# Nanobody design against a YbjN domain-containing protein

The target is a YbjN domain-containing protein from Streptosporangiaceae.

Target sequence: MAMPSYDLDVLRAAFPAWSLFCSDAGVFYATRRGVHLRNADIDKGLRQTVSANDAETFVSLLRDQTRMAVRS

Starting nanobody, numbered sequentially along the chain: EVQLVESGGGVVQPGGSLRLSCAASGFISSRYIDYWYRQAAGIERELIAAIDDDGNTQYVDSVKGRFTISRDNSENTMYLQMNSLRAEDTGLYYCARFTLRRGRRGGSTFTMSWGQGTLVTVSS

The predicted pose of the binder on its target:
Amino acid sequence: MAMPSYDLDVLRAAFPAWSLFCSDAGVFYATRRGVHLRNADIDKGLRQTVSANDAETFVSLLRDQTRMAVRS
Amino acid sequence: EVQLVESGGGVVQPGGSLRLSCAASGFISSRYIDYWYRQAAGIERELIAAIDDDGNTQYVDSVKGRFTISRDNSENTMYLQMNSLRAEDTGLYYCARFTLRRGRRGGSTFTMSWGQGTLVTVSS
Repeated sequence: MAMPSYDLDVLRAAFPAWSLFCSDAGVFYATRRGVHLRNADIDKGLRQTVSANDAETFVSLLRDQTRMAVRS
Repeated sequence: EVQLVESGGGVVQPGGSLRLSCAASGFISSRYIDYWYRQAAGIERELIAAIDDDGNTQYVDSVKGRFTISRDNSENTMYLQMNSLRAEDTGLYYCARFTLRRGRRGGSTFTMSWGQGTLVTVSS
């Protein structure tokens, strides 16, 4: 039964700079939309793609990436 | 569970200022992110600013330096100070709260609560 616990549209609204999907195994993936990171961005810790096995970790990674990007 | 009510919208001339408020009520989760979105006619709703439960802020480039998001935890209210308003800032402004709750079977519940919107019109 589809539960409201995993509505990817909710996550897409929360993290609109990312393209999100979830695999059949329940792994969450996010890739930045329309941007290729430069070496300076990577040196700051920005990643083109993040993934996590659970939603809490996934959200934490996305929050961290957002905070790093804002500081530039 | 969380109810959000915006206020402060109105008509203002270019270069003017407005302060929007978003009052939250209901059970408050310890893990959340608050947002301001806006929607102009014929365009998808766009994020403009966010503030998380730790007070970290983010802004889209089009509003940086002009808009400031803040939160008063004692009033359970979030604000958007909008300065140097432009015609392209016209639209419906929504506050929203993203909440993450941990699920027992290793899954998590995501919810997004939205306010009803407050209209901002920037015209001469």

All structures and binding outcomes here are computed predictions, not experimental measurements.

1. Against the starting design, N56D in the binder's CDR2 likely ties on predicted binding. N56 rests against target R67, and the aspartate keeps that contact while adding a salt bridge to it. Binder D52 and D54 already pair with R67, which may leave little for another acid to gain. The starting design remains the current lead.

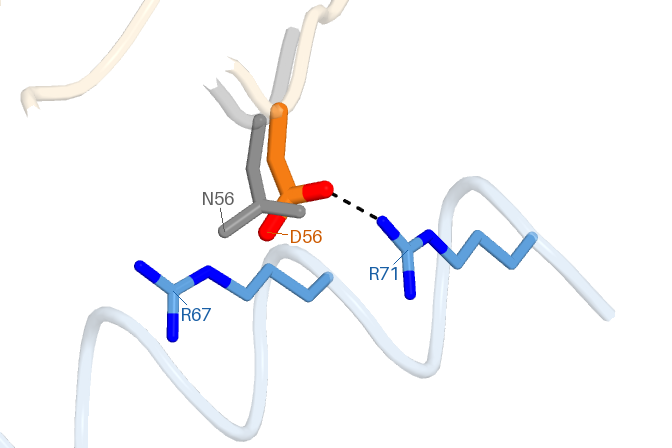
Binder N56D beside target R67 and R71, with the old side chain in gray, the new one in orange and target residues in blue. Throughout, dashed lines are the polar contacts of just the one model drawn; a bond that most other predictions lack is treated as absent in the text.

2. For the binder carrying T109A in CDR3, the modelled association with the target is on par with the current lead. Neither threonine nor alanine makes a lasting contact with the target, so trimming this side chain probably takes nothing from the interface. T109 stays.

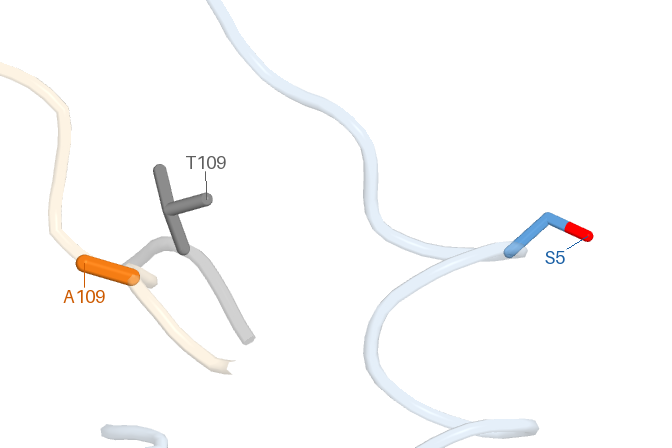
Binder T109A, shown with target S5.

3. According to the prediction, Y32F in CDR1 and R102L in CDR3 together make the binder no better or worse at holding the target. Either ring at position 32 only grazes target R63. L102 lies against target E56 but cannot form the salt bridge that R102 makes, and binder L100 loses its packing against target E56 and V59. The tie suggests that this salt bridge is dispensable, although the paired replacements could mask each other. Neither is kept.

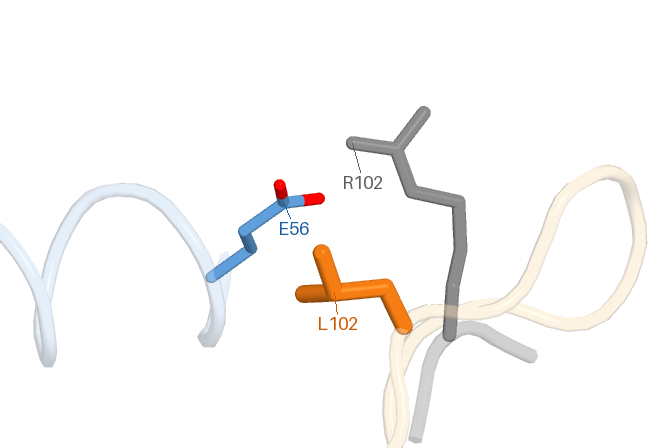
Binder R102L next to target E56.

4. Against the current lead, F110V in CDR3 likely wins on predicted binding. The phenylalanine touches target V10, L11 and A55, while the valine keeps V10 and L11 and meets D7 in place of A55. A compact, branched hydrophobic group may fit the helix carrying D7, V10 and L11 more comfortably than a bulky ring. This variant becomes the current lead.

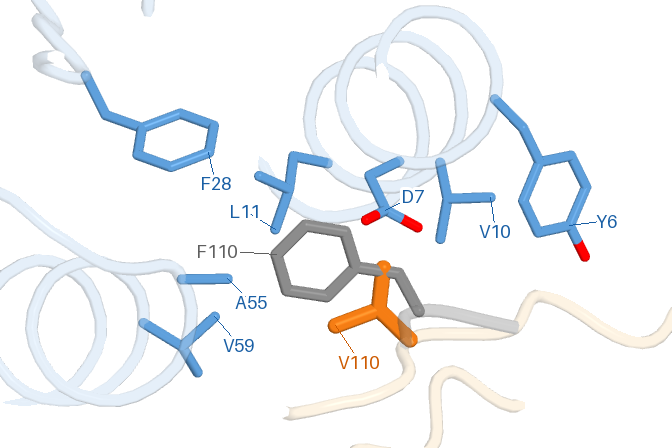
Binder F110V among target residues including D7, V10, L11 and A55.

5. With Y32D in CDR1 and D54R in CDR2, the computed association is on par with the current lead. Binder position 32 stays at the fringe of target R63. D54, which pairs with R63 in the model of the current lead, gives way to an arginine close to the like charge of target R67. Meanwhile, binder S30 and R31 gain backbone hydrogen bonds to R63, the repulsion between R31 and R63 eases, and binder Q58 settles against target V70. These gains and losses may cancel, and the pair is not carried forward.

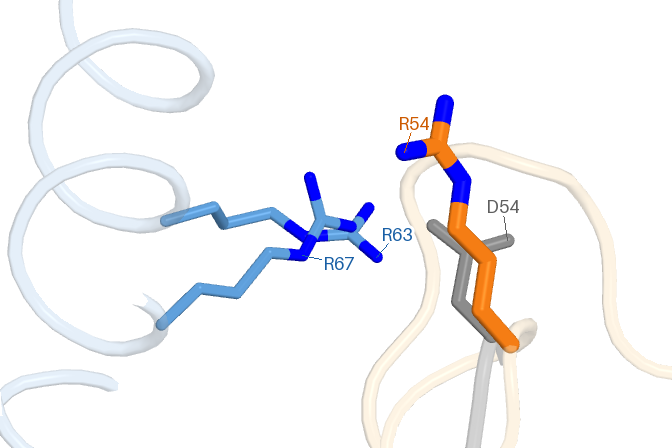
Binder D54R with target R63 and R67.

6. According to the prediction, D53L in CDR2 makes the binder far worse at holding the target. D53 forms a salt bridge with target R63, whereas the uncharged leucine hardly reaches that residue. A new contact between binder M112 and target A14 does not make up the difference. The size of the loss suggests that pairing with R63 from this position matters a great deal, and D53 is retained.

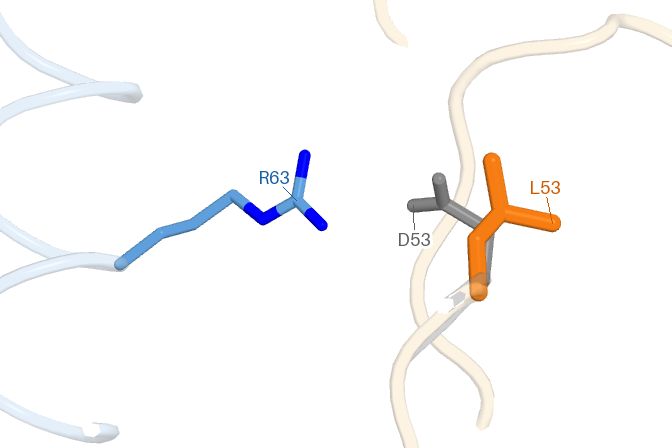
Binder D53L beside target R63.

7. Against the current lead, F98R in CDR3 likely loses on predicted binding, and by a wide margin. F98 covers a hydrophobic patch formed by target V10, L11, A14 and V59. With arginine there, the binder cannot be placed reliably on the target, so there are no new contacts to interpret. A plausible cause is the cost of burying a charge against nonpolar side chains while giving up the ring's packing. F98 stays.

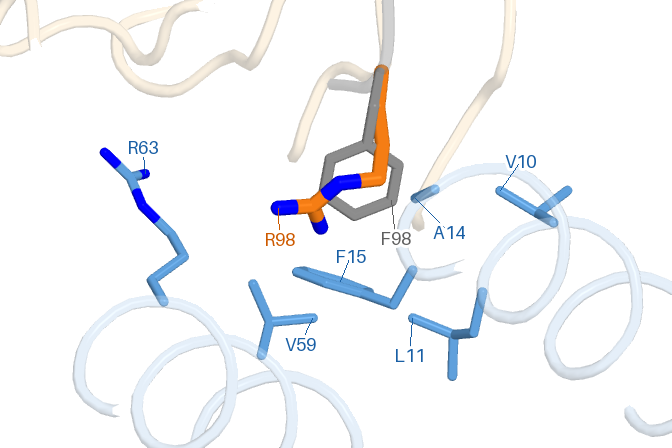
Binder F98R, laid onto the current lead's pose, with target V10, L11, A14, F15, V59 and R63.

8. For the binder carrying N56F in CDR2, the modelled association is favored over the current lead. The asparagine contacts only target R67, while the phenylalanine spans R67 and V70. An aromatic ring can lie along an arginine side chain and also offer a nonpolar surface to valine. That wider coverage appears to outweigh the packing lost between binder Q58 and target T66, and between binder R102 and target E56. N56F joins F110V in the current lead.

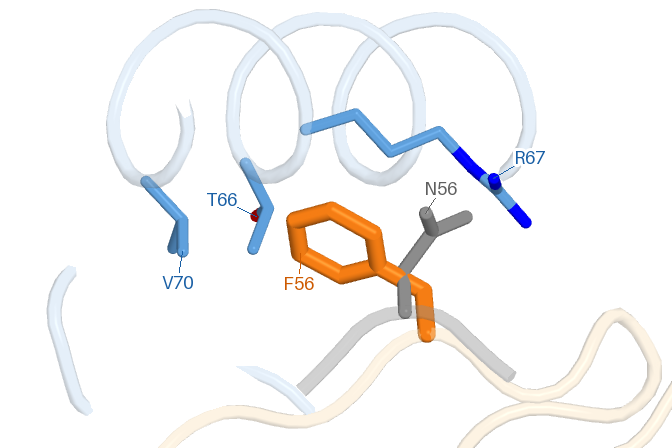
Binder N56F with target T66, R67 and V70.

9. R102Q in CDR3 is predicted to make the binder no better or worse at holding the target. The arginine's salt bridge with target E56 is exchanged for a hydrogen bond and close packing with the same residue. A neutral polar group seems to serve as well as a positive charge here, in line with the tie in variant 3. The current lead keeps R102.

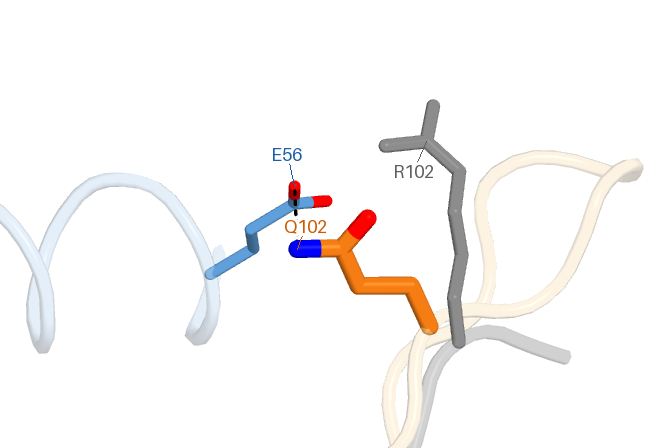
Binder R102Q next to target E56.

10. Against the current lead, the CDR1 pair S30D and R31L likely wins on predicted binding. Position 30 has no persistent target contact as either serine or aspartate. R31 puts a positive charge near target R63, whereas L31 nestles against target V59 and R63. Binder R102 also regains its packing against target E56. Trading repulsion for nonpolar contact is a reasonable explanation, but neither replacement is tested alone, so the gain belongs to the pair. Both enter the current lead.

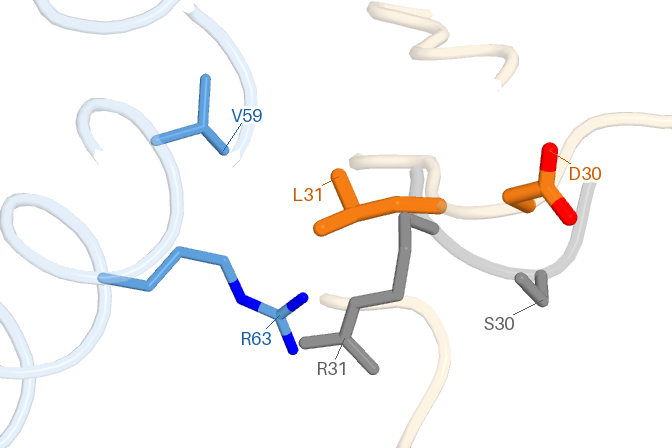
Binder S30D and R31L with target V59 and R63.

11. With F56Y in CDR2 and S108R in CDR3, the computed association is disfavored relative to the current lead. The tyrosine keeps the contact with target R67 but loses V70. R108 lies against target E56 and forms a salt bridge with it, where serine only brushes it. Elsewhere, binder D54 gains packing against R67, and binder D52 loses its salt bridge with target R63. The losses at V70 and R63 may outweigh the gains, though the effect cannot be assigned to either replacement. Both are dropped.

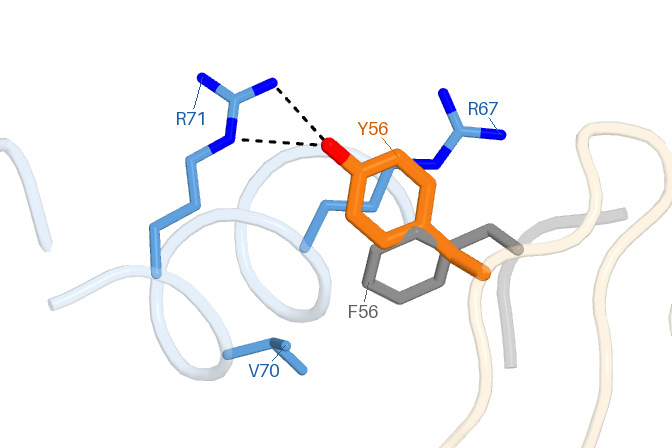
Binder F56Y with target R67, V70 and R71.

12. According to the prediction, Q58Y in CDR2 leaves the binder no better or worse at holding the target. The glutamine skims target T66 and V70, and the tyrosine makes fuller contact with V70. Binder F56 already covers that valine, which may be why a further ring adds no clear benefit. Q58 stays.

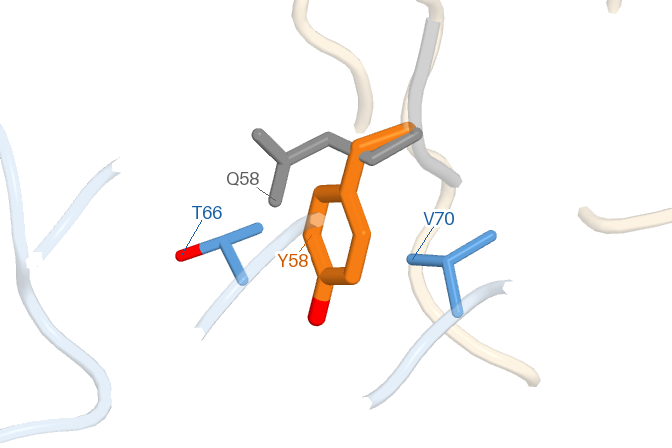
Binder Q58Y beside target T66 and V70.

13. Against the current lead, the CDR2 pair F56D and Q58S likely loses on predicted binding. D56 stays against target R67 and forms salt bridges with R67 and R71, but gives up V70, which the short S58 scarcely reaches. Target R63 also loses its packing with binder I33 and its salt bridge with binder D52. The new charge pairs apparently fail to cover these losses, and neither replacement is kept.

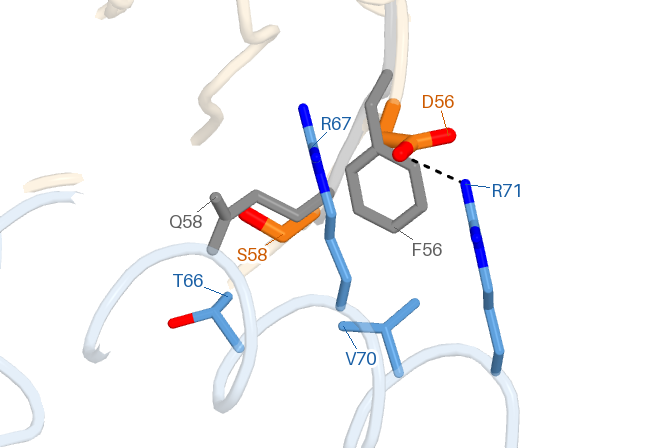
Binder F56D and Q58S with target T66, R67, V70 and R71.

14. For the binder carrying F56D alone, the modelled association is disfavored relative to the current lead. The aspartate again trades contact with target V70 for salt bridges with target R67 and R71, so a loss occurs even without Q58S. Together with variants 1 and 8, this suggests that position 56 benefits more from nonpolar coverage reaching V70 than from complementary charge. F56 is retained.

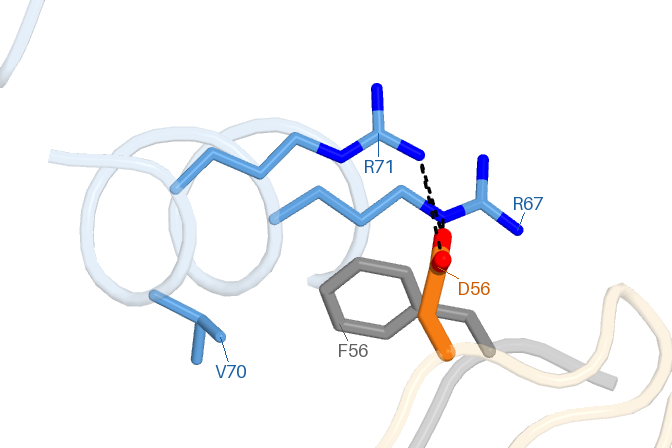
Binder F56D with target R67, V70 and R71.

15. T111S in CDR3 is predicted to make the binder no better or worse at holding the target. Threonine and serine both make only glancing contact with target Y6 and V10, so the methyl group that distinguishes them probably contributes little. The current lead is unchanged.

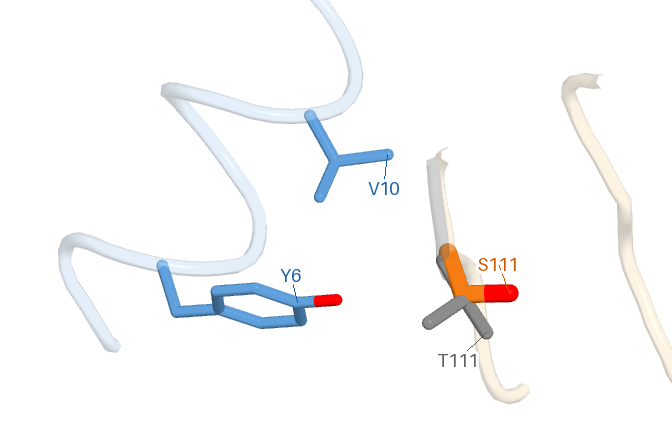
Binder T111S near target Y6 and V10.

16. Against the current lead, F98G in CDR3 likely loses heavily on predicted binding. Glycine removes the side chain that covers target V10, L11, A14 and V59, and the prediction no longer settles on a dependable arrangement of the complex. Since glycine introduces no charge, loss of the ring's hydrophobic packing is the simplest explanation shared with F98R. F98 stays.

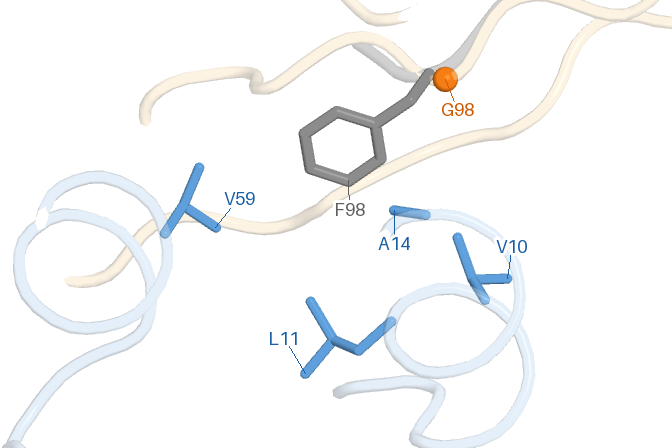
Binder F98G with target V10, L11, A14 and V59.

The best design overall is variant 10, which carries S30D, R31L, N56F and F110V. Its predicted binding is far better than that of the starting design, and its interface is modelled with confidence.

Final sequence: EVQLVESGGGVVQPGGSLRLSCAASGFISDLYIDYWYRQAAGIERELIAAIDDDGFTQYVDSVKGRFTISRDNSENTMYLQMNSLRAEDTGLYYCARFTLRRGRRGGSTVTMSWGQGTLVTVSS

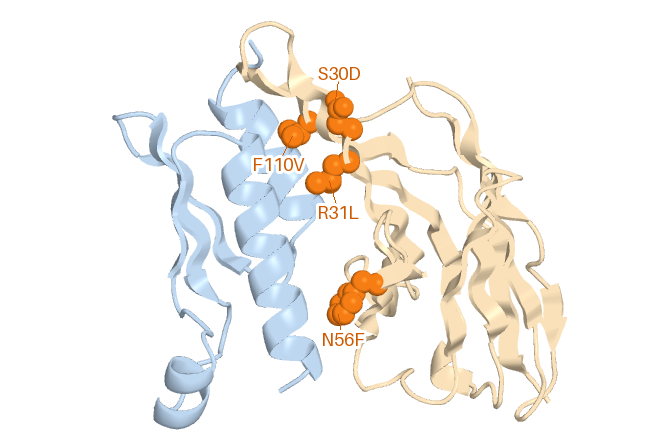
The final complex, with the target in pale blue, the binder in pale orange and the side chains that differ from the start as orange spheres.

The predictions favor a binder that combines hydrophobic coverage of the target's helices with acids facing its arginines. In CDR3, they favor phenylalanine at 98 over target V10, L11, A14 and V59, with the smaller valine at 110 against target D7, V10 and L11. In CDR2, binder D52, D53 and D54 pair with target R63 and R67. D53 appears especially important, while D54 tolerates replacement in the one paired variant that changes it. Position 56 does best with phenylalanine reaching from target R67 to V70. In CDR1, leucine at 31 against target V59 and R63 is favored in combination with D30.

The rest of the modelled interface includes binder I33 against target F15 and R63, L47 against target P16, L100 against target E56 and V59, and M112 against target A13. Binder Y35 and Y37 form hydrogen bonds to the target backbone at A14 and A13, respectively. None of these binder positions is varied, so their preferences remain untested.

The predictions argue against arginine or glycine at binder position 98, leucine at 53, and exchanging F56 for aspartate, or for tyrosine alongside S108R. They are largely indifferent to the replacements tried at 32, 102, 109 and 111, and to tyrosine at 58. They also give no reason to add salt bridges for their own sake, since no variant that gains one at 56 or 108 improves predicted binding.